Redesigning a nanobody against a Marinobacter thioesterase

The target is a thioesterase from Marinobacter, possibly a single domain of the protein, and the binder is a nanobody of 113 residues.

Target sequence: MTSYITTPIQTRMTDFDAYGHINNVSYVNFLEIARVQSFEEVLQVDLSRYTGLTAKTEISYLRPITRETAIAVNMGVNEIGNKSVNLALEVVDANDHSAVFAKAEIVQVTFDLKTGKPCPHTEEMRGQLEALKNGEADFTQAA

Starting nanobody: DVQLVESGGGLVQPGGSLRLSCAASESRFRILSIAWYRQGPGEQRELVAVITSKGRTNYADSVKGRFTISRDNAKNMVYLLMSNLRPEDTAVYYCNRNIFAPWGQGTQVTVSS

This is the structural model for those sequences.
Amino acid sequence: MTSYITTPIQTRMTDFDAYGHINNVSYVNFLEIARVQSFEEVLQVDLSRYTGLTAKTEISYLRPITRETAIAVNMGVNEIGNKSVNLALEVVDANDHSAVFAKAEIVQVTFDLKTGKPCPHTEEMRGQLEALKNGEADFTQAA
Amino acid sequence: DVQLVESGGGLVQPGGSLRLSCAASESRFRILSIAWYRQGPGEQRELVAVITSKGRTNYADSVKGRFTISRDNAKNMVYLLMSNLRPEDTAVYYCNRNIFAPWGQGTQVTVSS
Repeated sequence: MTSYITTPIQTRMTDFDAYGHINNVSYVNFLEIARVQSFEEVLQVDLSRYTGLTAKTEISYLRPITRETAIAVNMGVNEIGNKSVNLALEVVDANDHSAVFAKAEIVQVTFDLKTGKPCPHTEEMRGQLEALKNGEADFTQAA
Repeated sequence: DVQLVESGGGLVQPGGSLRLSCAASESRFRILSIAWYRQGPGEQRELVAVITSKGRTNYADSVKGRFTISRDNAKNMVYLLMSNLRPEDTAVYYCNRNIFAPWGQGTQVTVSS
């Protein structure tokens, strides 16, 4: 992926298994943190009105992560549907983004919380997703 | 999955106040958007209020100015402070993270003199 949002991840003692490696459930938590923070803070989606409900998560675990490693999650866009988006995510070394610990795809569906139904992306949201997909703006930081 | 438990309902007179609580069981709470819904007798469940992980809020028009949603991430709690209650606020109140997650038992609020 050529354009992405980077989310630094603060790990906790409970994220590690008895062997000192990040457990598989914690990878899911890291992806969710990155997705939610990217949409609310960087893509500026009003999550109190429009939410992204995860329809599918696919994770490939490539390398274990140890306690000494600072980690981040990179999130880009693979494809944009009418009401859905396919997100590409990588769990990486925060100091070397070529060091990939896991790769994931998340399909999420846009929901209007007021109606309780799927809806198309707003025009603003679609524009932001297209810009991220195509590398048309600098999305280098989630707050 | 996160278990959410509603509490704080009761009988209150019109014009009164009540605070509902939504308690989360563990650790993923701070990344969740949490919403309050309500369902009156024979009615469909309706959205009341939403709070995002970063504290942004939204309210149904029927409760704006009277209800306040808030969260305490250290305690894994979301609250709904209901003020100036009216008989039409009578309902079972539920909190949930999304419409696909299992619903709890809810907490009954009855506004009657």

Residues are numbered sequentially along each chain, not by an antibody scheme. All structures and outcomes here are computed predictions, and no affinity has been measured.

The starting nanobody meets the target with all three of its binding loops. In CDR1, Arg28 hydrogen bonds to target Asn29 and Ile31 rests on target Ile33, both on a helix, while Arg30 lies near the similarly charged target Arg12. CDR2 faces an acidic stretch of the target: its Thr52 hydrogen bonds to Glu40, and its Lys54 and Arg56 form salt bridges with Glu41 and Asp46. Nanobody Val50 and Asn58 lie against target Ser48, and Val50 joins the nanobody's framework Leu47 in touching target Leu113. In CDR3, Asn98, Ile99 and Phe100 cover the target strand residues Leu53 and Phe111.

Each candidate is built from the template, meaning the best design so far, and compared with it. Mutations are always in the nanobody.

Candidate 1. F100Y leaves predicted affinity about the same. Phe100 in CDR3 lies against target Leu53 and Phe111, whereas the tyrosine, with its added hydroxyl, keeps only Leu53. The contact with Phe111 seems to contribute little from this position. The starting design remains the template.

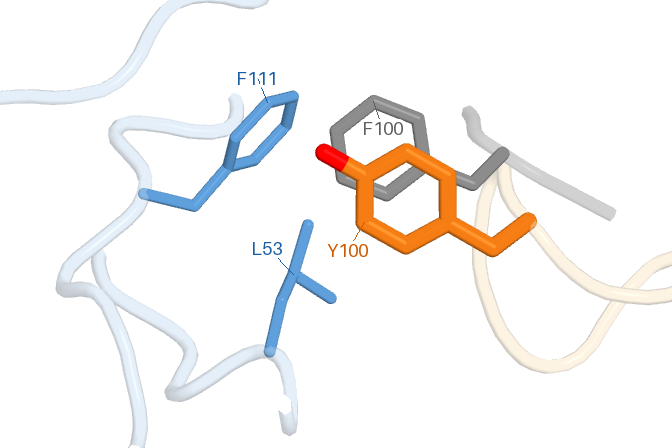
F100Y beside target Leu53 and Phe111, with the old side chain gray, the new one orange and target residues blue, as in all the close-ups. The close-ups each come from a single predicted structure, whose polar contacts are dashed; the text follows the consensus of the predictions, so the two can differ.

Candidate 2. With S27R+R56K, predicted affinity increases. Ser27 in CDR1 only grazes target Arg12. The much longer arginine lies along Arg12, despite their shared charge, and reaches a salt bridge with target Asp15. In CDR2, Lys56 preserves the packing and salt bridge that Arg56 makes with target Asp46. The new ion pair is a plausible source of the gain, but neither mutation is tested alone, so the credit cannot be assigned. Both enter the template.

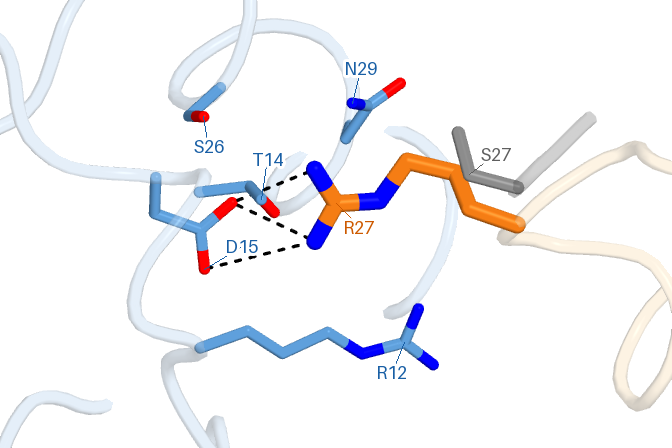
S27R with target Arg12, Thr14, Asp15, Ser26 and Asn29.

Candidate 3. K56Y brings a large decrease in predicted affinity. Lys56 pairs with target Asp46, and with tyrosine in its place the nanobody cannot be positioned reliably, so there are no new contacts to interpret. Arginine and lysine both make the salt bridge, which suggests that this position needs a flexible, positive side chain that a neutral ring cannot replace. Lys56 stays.

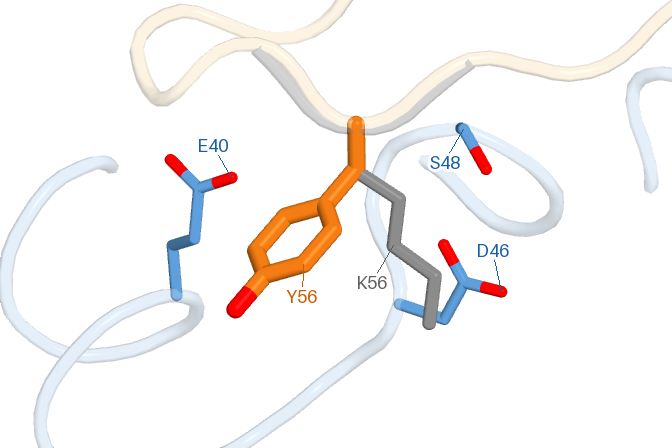
K56Y laid onto the template's pose, with target Glu40, Asp46 and Ser48.

Candidate 4. After I31V, predicted affinity is essentially unchanged. Ile31 in CDR1 sits on target Glu32, Ile33 and Val36. Valine, one carbon smaller, touches target Ile33 and Gln37 instead, and nanobody Arg28 also settles against Ile33. Either branched hydrophobic side chain appears to suit this face of the helix. The template keeps isoleucine.

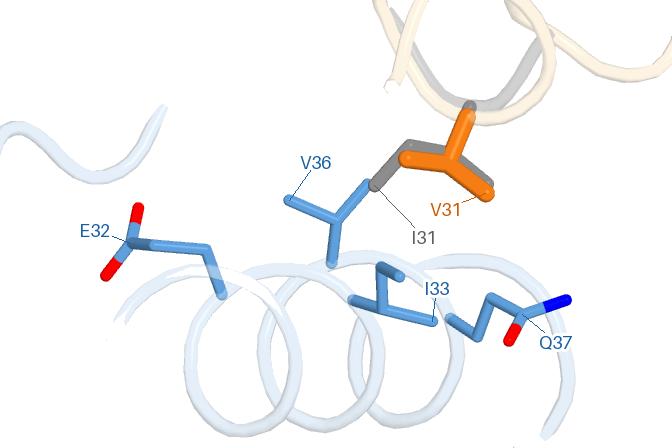
I31V with target Glu32, Ile33, Val36 and Gln37.

Candidate 5. For N58E, predicted affinity decreases sharply. Asn58 in CDR2 rests on target Ser48 and hydrogen bonds to its backbone, while the glutamate variant yields no trustworthy pose. Glutamate lacks asparagine's ability to donate a hydrogen bond, and it brings negative charge toward the loop carrying target Asp46. Either could contribute. The mutation is discarded.

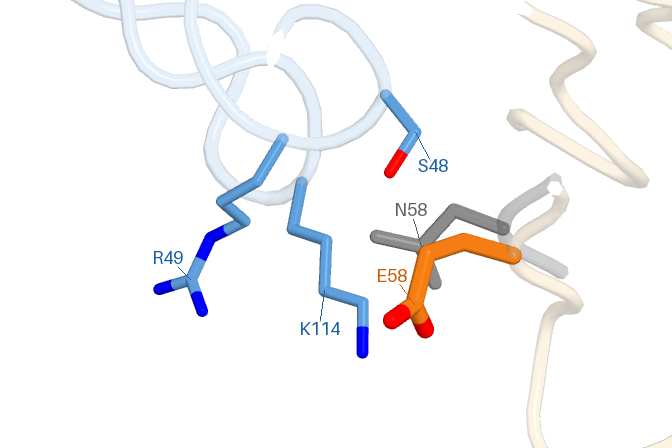
N58E with target Ser48, Arg49 and Lys114.

Candidate 6. S33P increases predicted affinity. Ser33 in CDR1 makes only glancing contact with target Leu47, whereas proline fits against both that leucine and target Val36. A compact nonpolar ring suits these greasy neighbours, and it may also stiffen the nanobody backbone. Elsewhere, nanobody Arg97 gains a salt bridge with target Glu32, and Arg28 loses its hydrogen bond to target Asn29. Pro33 joins Arg27 and Lys56 in the template.

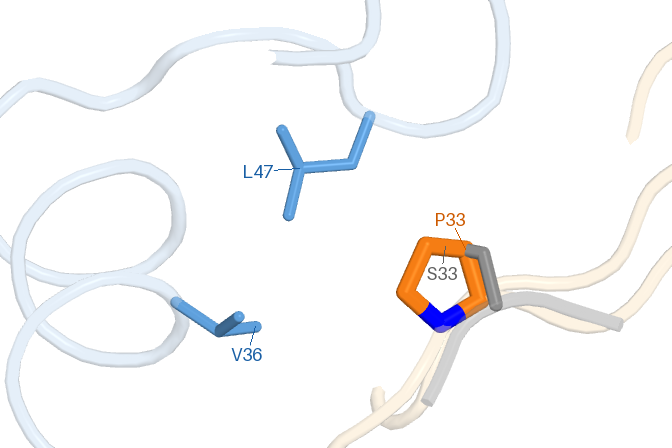
S33P with target Val36 and Leu47.

Candidate 7. K54N makes little difference to predicted affinity. In this template, Lys54 of CDR2 lies against target Glu40 and Glu41 without the salt bridge seen at the start. The shorter, neutral asparagine touches only Glu40. Positive charge seems dispensable here, a reminder that a lysine near acidic residues need not be contributing much. The template is unchanged.

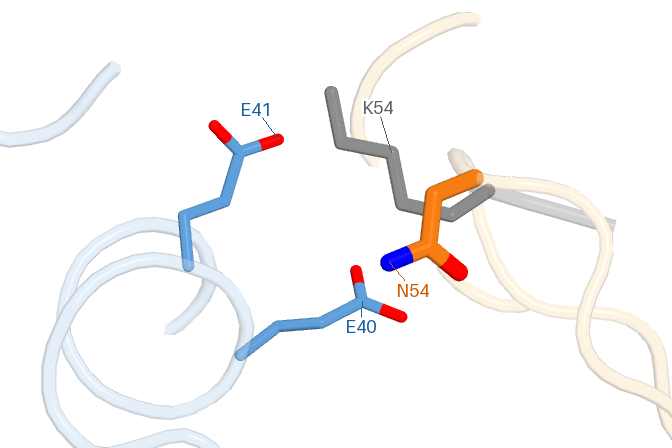
K54N with target Glu40 and Glu41.

Candidate 8. With T52I, predicted affinity decreases. Thr52 in CDR2 nestles among target Glu40, Leu47 and Ser48 and hydrogen bonds to Glu40. Isoleucine touches the same residues but has no hydroxyl for that bond. Although nanobody Asn58 regains its hydrogen bond to the target Ser48 backbone, this does not make up the loss. The likely cost is leaving a carboxylate against a nonpolar side chain. Thr52 is retained.

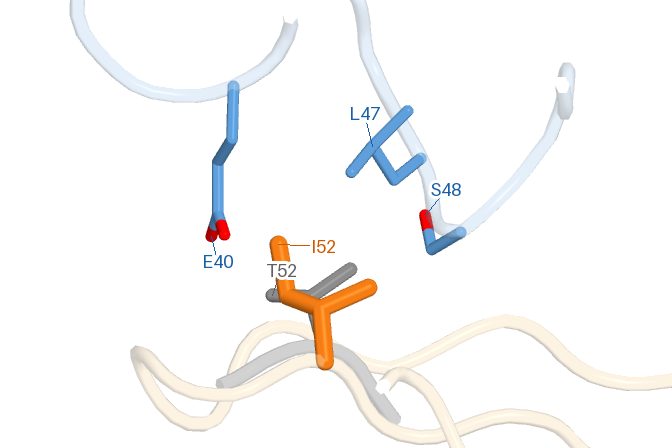
T52I with target Glu40, Leu47 and Ser48.

Candidate 9. N58E, now on the template containing Pro33, decreases predicted affinity. Here Asn58 simply rests on target Ser48. Glutamate touches target Ser48 and Arg49 but comes close to the negative charge of target Asp46. Nanobody Thr52 also loses its hydrogen bond to target Glu40, and Arg97 its salt bridge with target Glu32. Since Asn58 has no backbone hydrogen bond to lose this time, charge repulsion is the explanation that better fits both glutamate candidates. The template keeps asparagine.

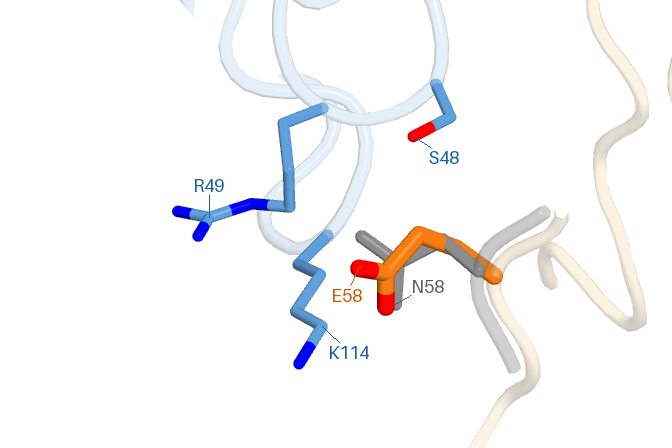
N58E in the Pro33 template, with target Ser48, Arg49 and Lys114.

Candidate 10. Predicted affinity holds roughly steady with F100H. Like the earlier tyrosine, histidine stays on target Leu53 and gives up target Phe111. The salt bridge between nanobody Arg97 and target Glu32 also disappears. Position 100 appears to accept rings of quite different polarity, provided perhaps that they reach Leu53. Phe100 stays.

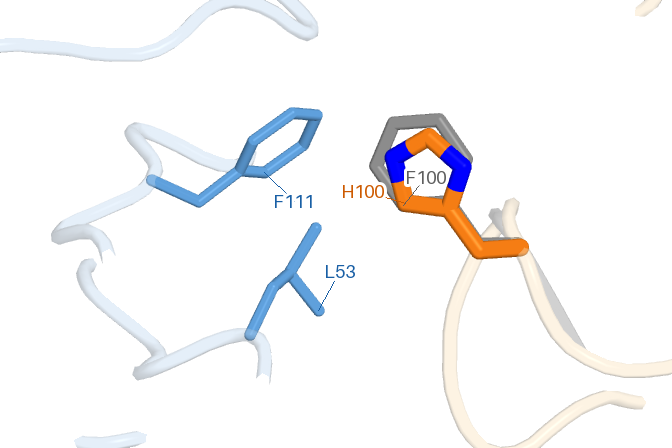
F100H with target Leu53 and Phe111.

Candidate 11. L32G has no clear effect on predicted affinity. Leu32 in CDR1 only brushes target Glu32 and Val36, and glycine retains a faint contact with Val36. Nearby, nanobody Arg27 picks up target Ile33 while Arg28 slips off target Asn29. Removing a whole side chain probably costs little because it was scarcely engaged. The mutation is not carried forward.

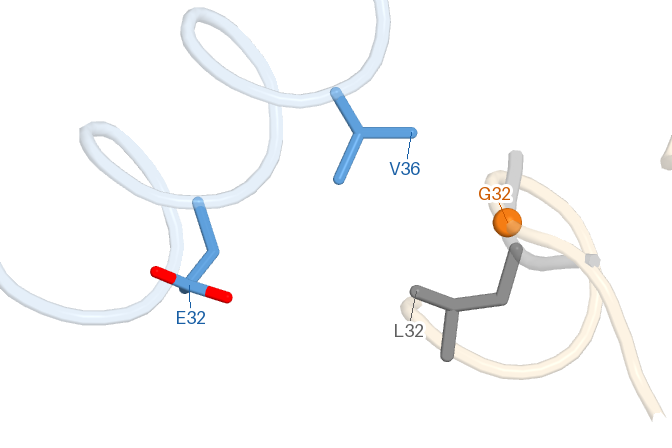
L32G with target Glu32 and Val36.

Candidate 12. T52D causes a steep decrease in predicted affinity. Threonine's hydrogen bond to target Glu40 gives way to a model with no dependable placement of the nanobody. Aspartate would presumably set one carboxylate against another. Taken with the isoleucine result, this suggests that position 52 needs a small hydrogen bond donor, and that negative charge is more harmful than a nonpolar group. Thr52 remains.

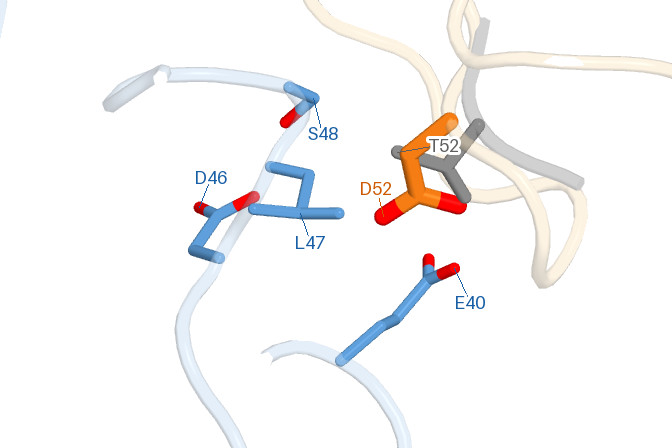
T52D laid onto the template's pose, with target Glu40, Asp46, Leu47 and Ser48.

Candidate 13. R97H leaves predicted affinity near that of the template. Arg97 in CDR3 forms a salt bridge with target Glu32, whereas histidine makes no consistent contact with the target. That bridge therefore seems to be worth little, and it is unlikely to explain the earlier gain from Pro33. Arginine is kept.

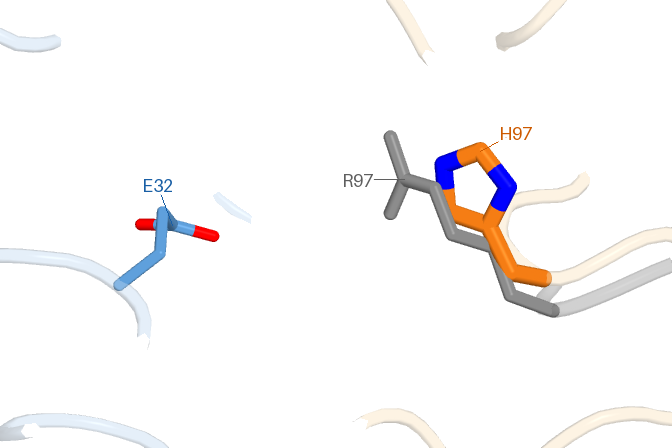
R97H with target Glu32.

Candidate 14. With S53F, predicted affinity stays about level. Ser53 in CDR2 hydrogen bonds to target Glu40, while phenylalanine merely skims target Glu40 and Glu41. The large ring seems to find room without finding a useful surface. Bonds to the same target residue can evidently differ in value, since the one from Thr52 appears much harder to give up. The template keeps serine.

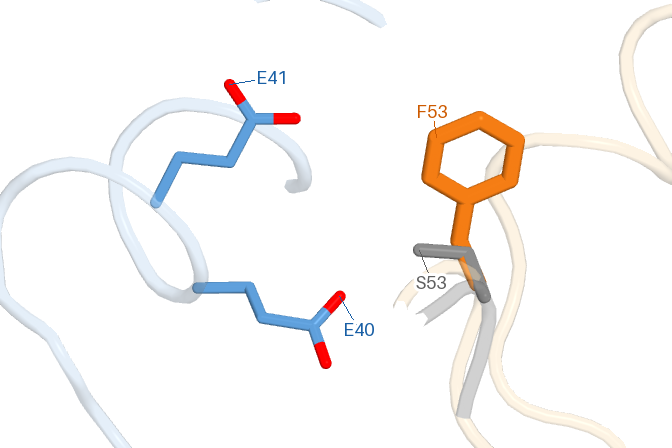
S53F with target Glu40 and Glu41.

Candidate 15. R28K+S53E produces no appreciable change in predicted affinity. Arg28 in CDR1 lies on target Asn29 and Ile33, and lysine trades that packing for a hydrogen bond to Asn29. Glu53 loses serine's hydrogen bond and sits near the like charges of target Glu40 and Glu41. The contacts do not explain why this carries no penalty. Each mutation may be neutral, or their effects may cancel. Neither is adopted.

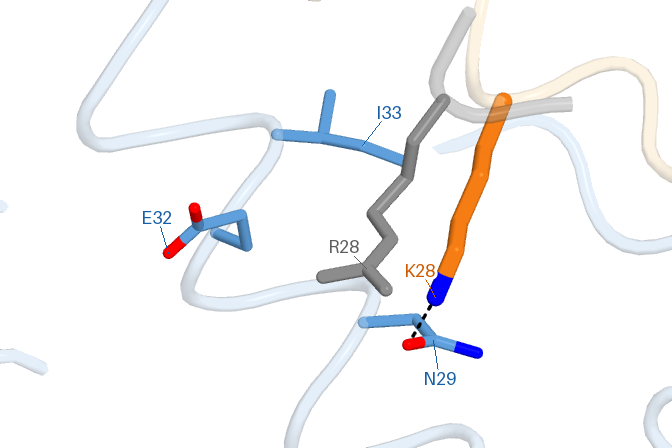
R28K with target Asn29, Glu32 and Ile33.

Candidate 16. Predicted affinity decreases with P33A. Proline covers target Val36 and Leu47, whereas alanine, like the original serine, hardly reaches Leu47. The salt bridge from nanobody Arg97 to target Glu32 is lost too, but other candidates shed it without harm. Both smaller residues fall short of proline, which points to its nonpolar bulk, its rigidity or both. Pro33 is retained.

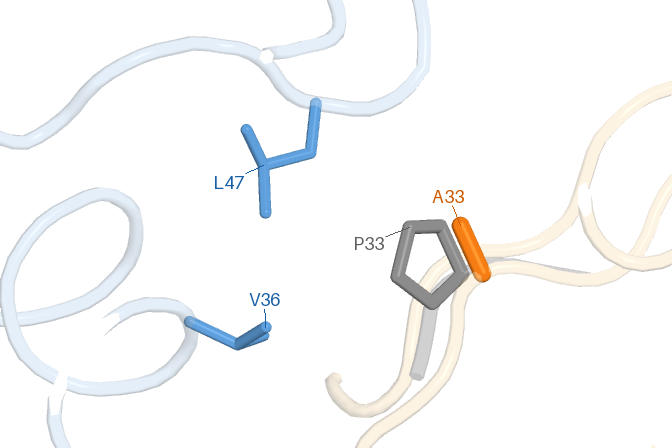
P33A with target Val36 and Leu47.

Candidate 17. R28N gives a large increase in predicted affinity. Arg28 rests on target Asn29 and Ile33. Asparagine keeps the Ile33 contact and forms hydrogen bonds with target Glu32 and the backbone of target Asn29. Next door, nanobody Arg27 gains a backbone hydrogen bond to target Arg12 and settles against Asn29. The short amide may let CDR1 seat more snugly, apparently outweighing a new approach of nanobody Glu26 to the like-charged target Glu32. This candidate becomes the template.

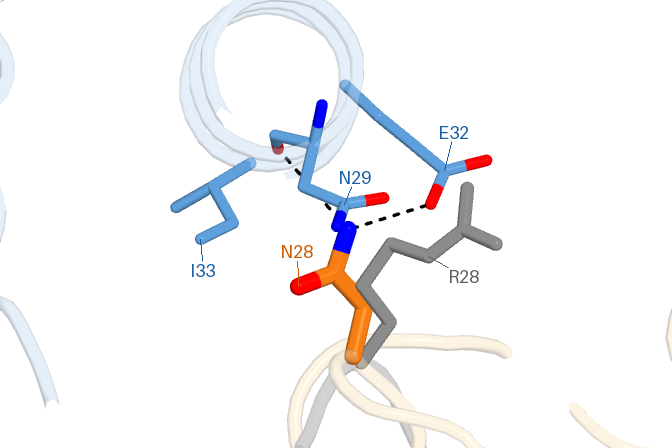
R28N with target Asn29, Glu32 and Ile33.

Candidate 17 is the best design overall, carrying S27R+R28N+S33P+R56K. Its predicted affinity is far higher than that of the starting nanobody, and its interface is modelled with confidence.

Final nanobody: DVQLVESGGGLVQPGGSLRLSCAASERNFRILPIAWYRQGPGEQRELVAVITSKGKTNYADSVKGRFTISRDNAKNMVYLLMSNLRPEDTAVYYCNRNIFAPWGQGTQVTVSS

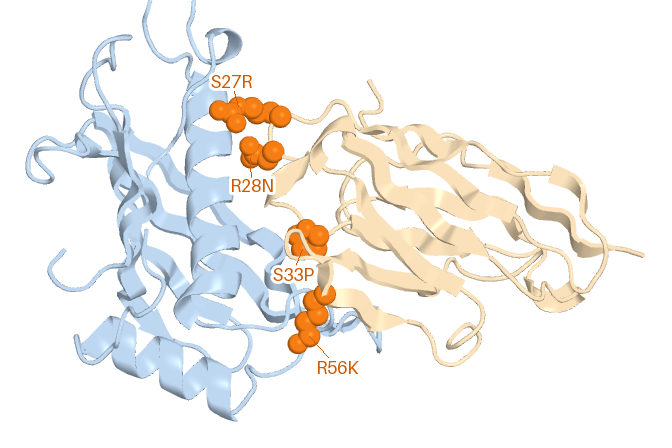
The whole final complex, with the target pale blue, the nanobody pale orange and the side chains that differ from the start shown as orange spheres.

Against this target, the predictions favor a closely fitted CDR1. That means a short amide at nanobody position 28 to bond with target Asn29 and Glu32, and proline at 33, beside target Val36 and Leu47. They also support arginine at 27, reaching target Asp15, although it is tested only together with Lys56. In CDR2, they favor a small hydroxyl side chain at 52 for target Glu40, a positive side chain at 56 for target Asp46, and neutral asparagine at 58 against target Ser48.

Nanobody positions 31, 32, 53, 54, 97 and 100 tolerate the replacements tried. The contacts from nanobody Leu47, Val50, Asn98 and Ile99 appear in both the starting and final models, but their importance is untested. The changes to avoid, according to the predictions, are acidic residues at 52 or 58, isoleucine in place of the hydroxyl-bearing Thr52, tyrosine in place of the charge at 56, and a smaller residue in place of Pro33.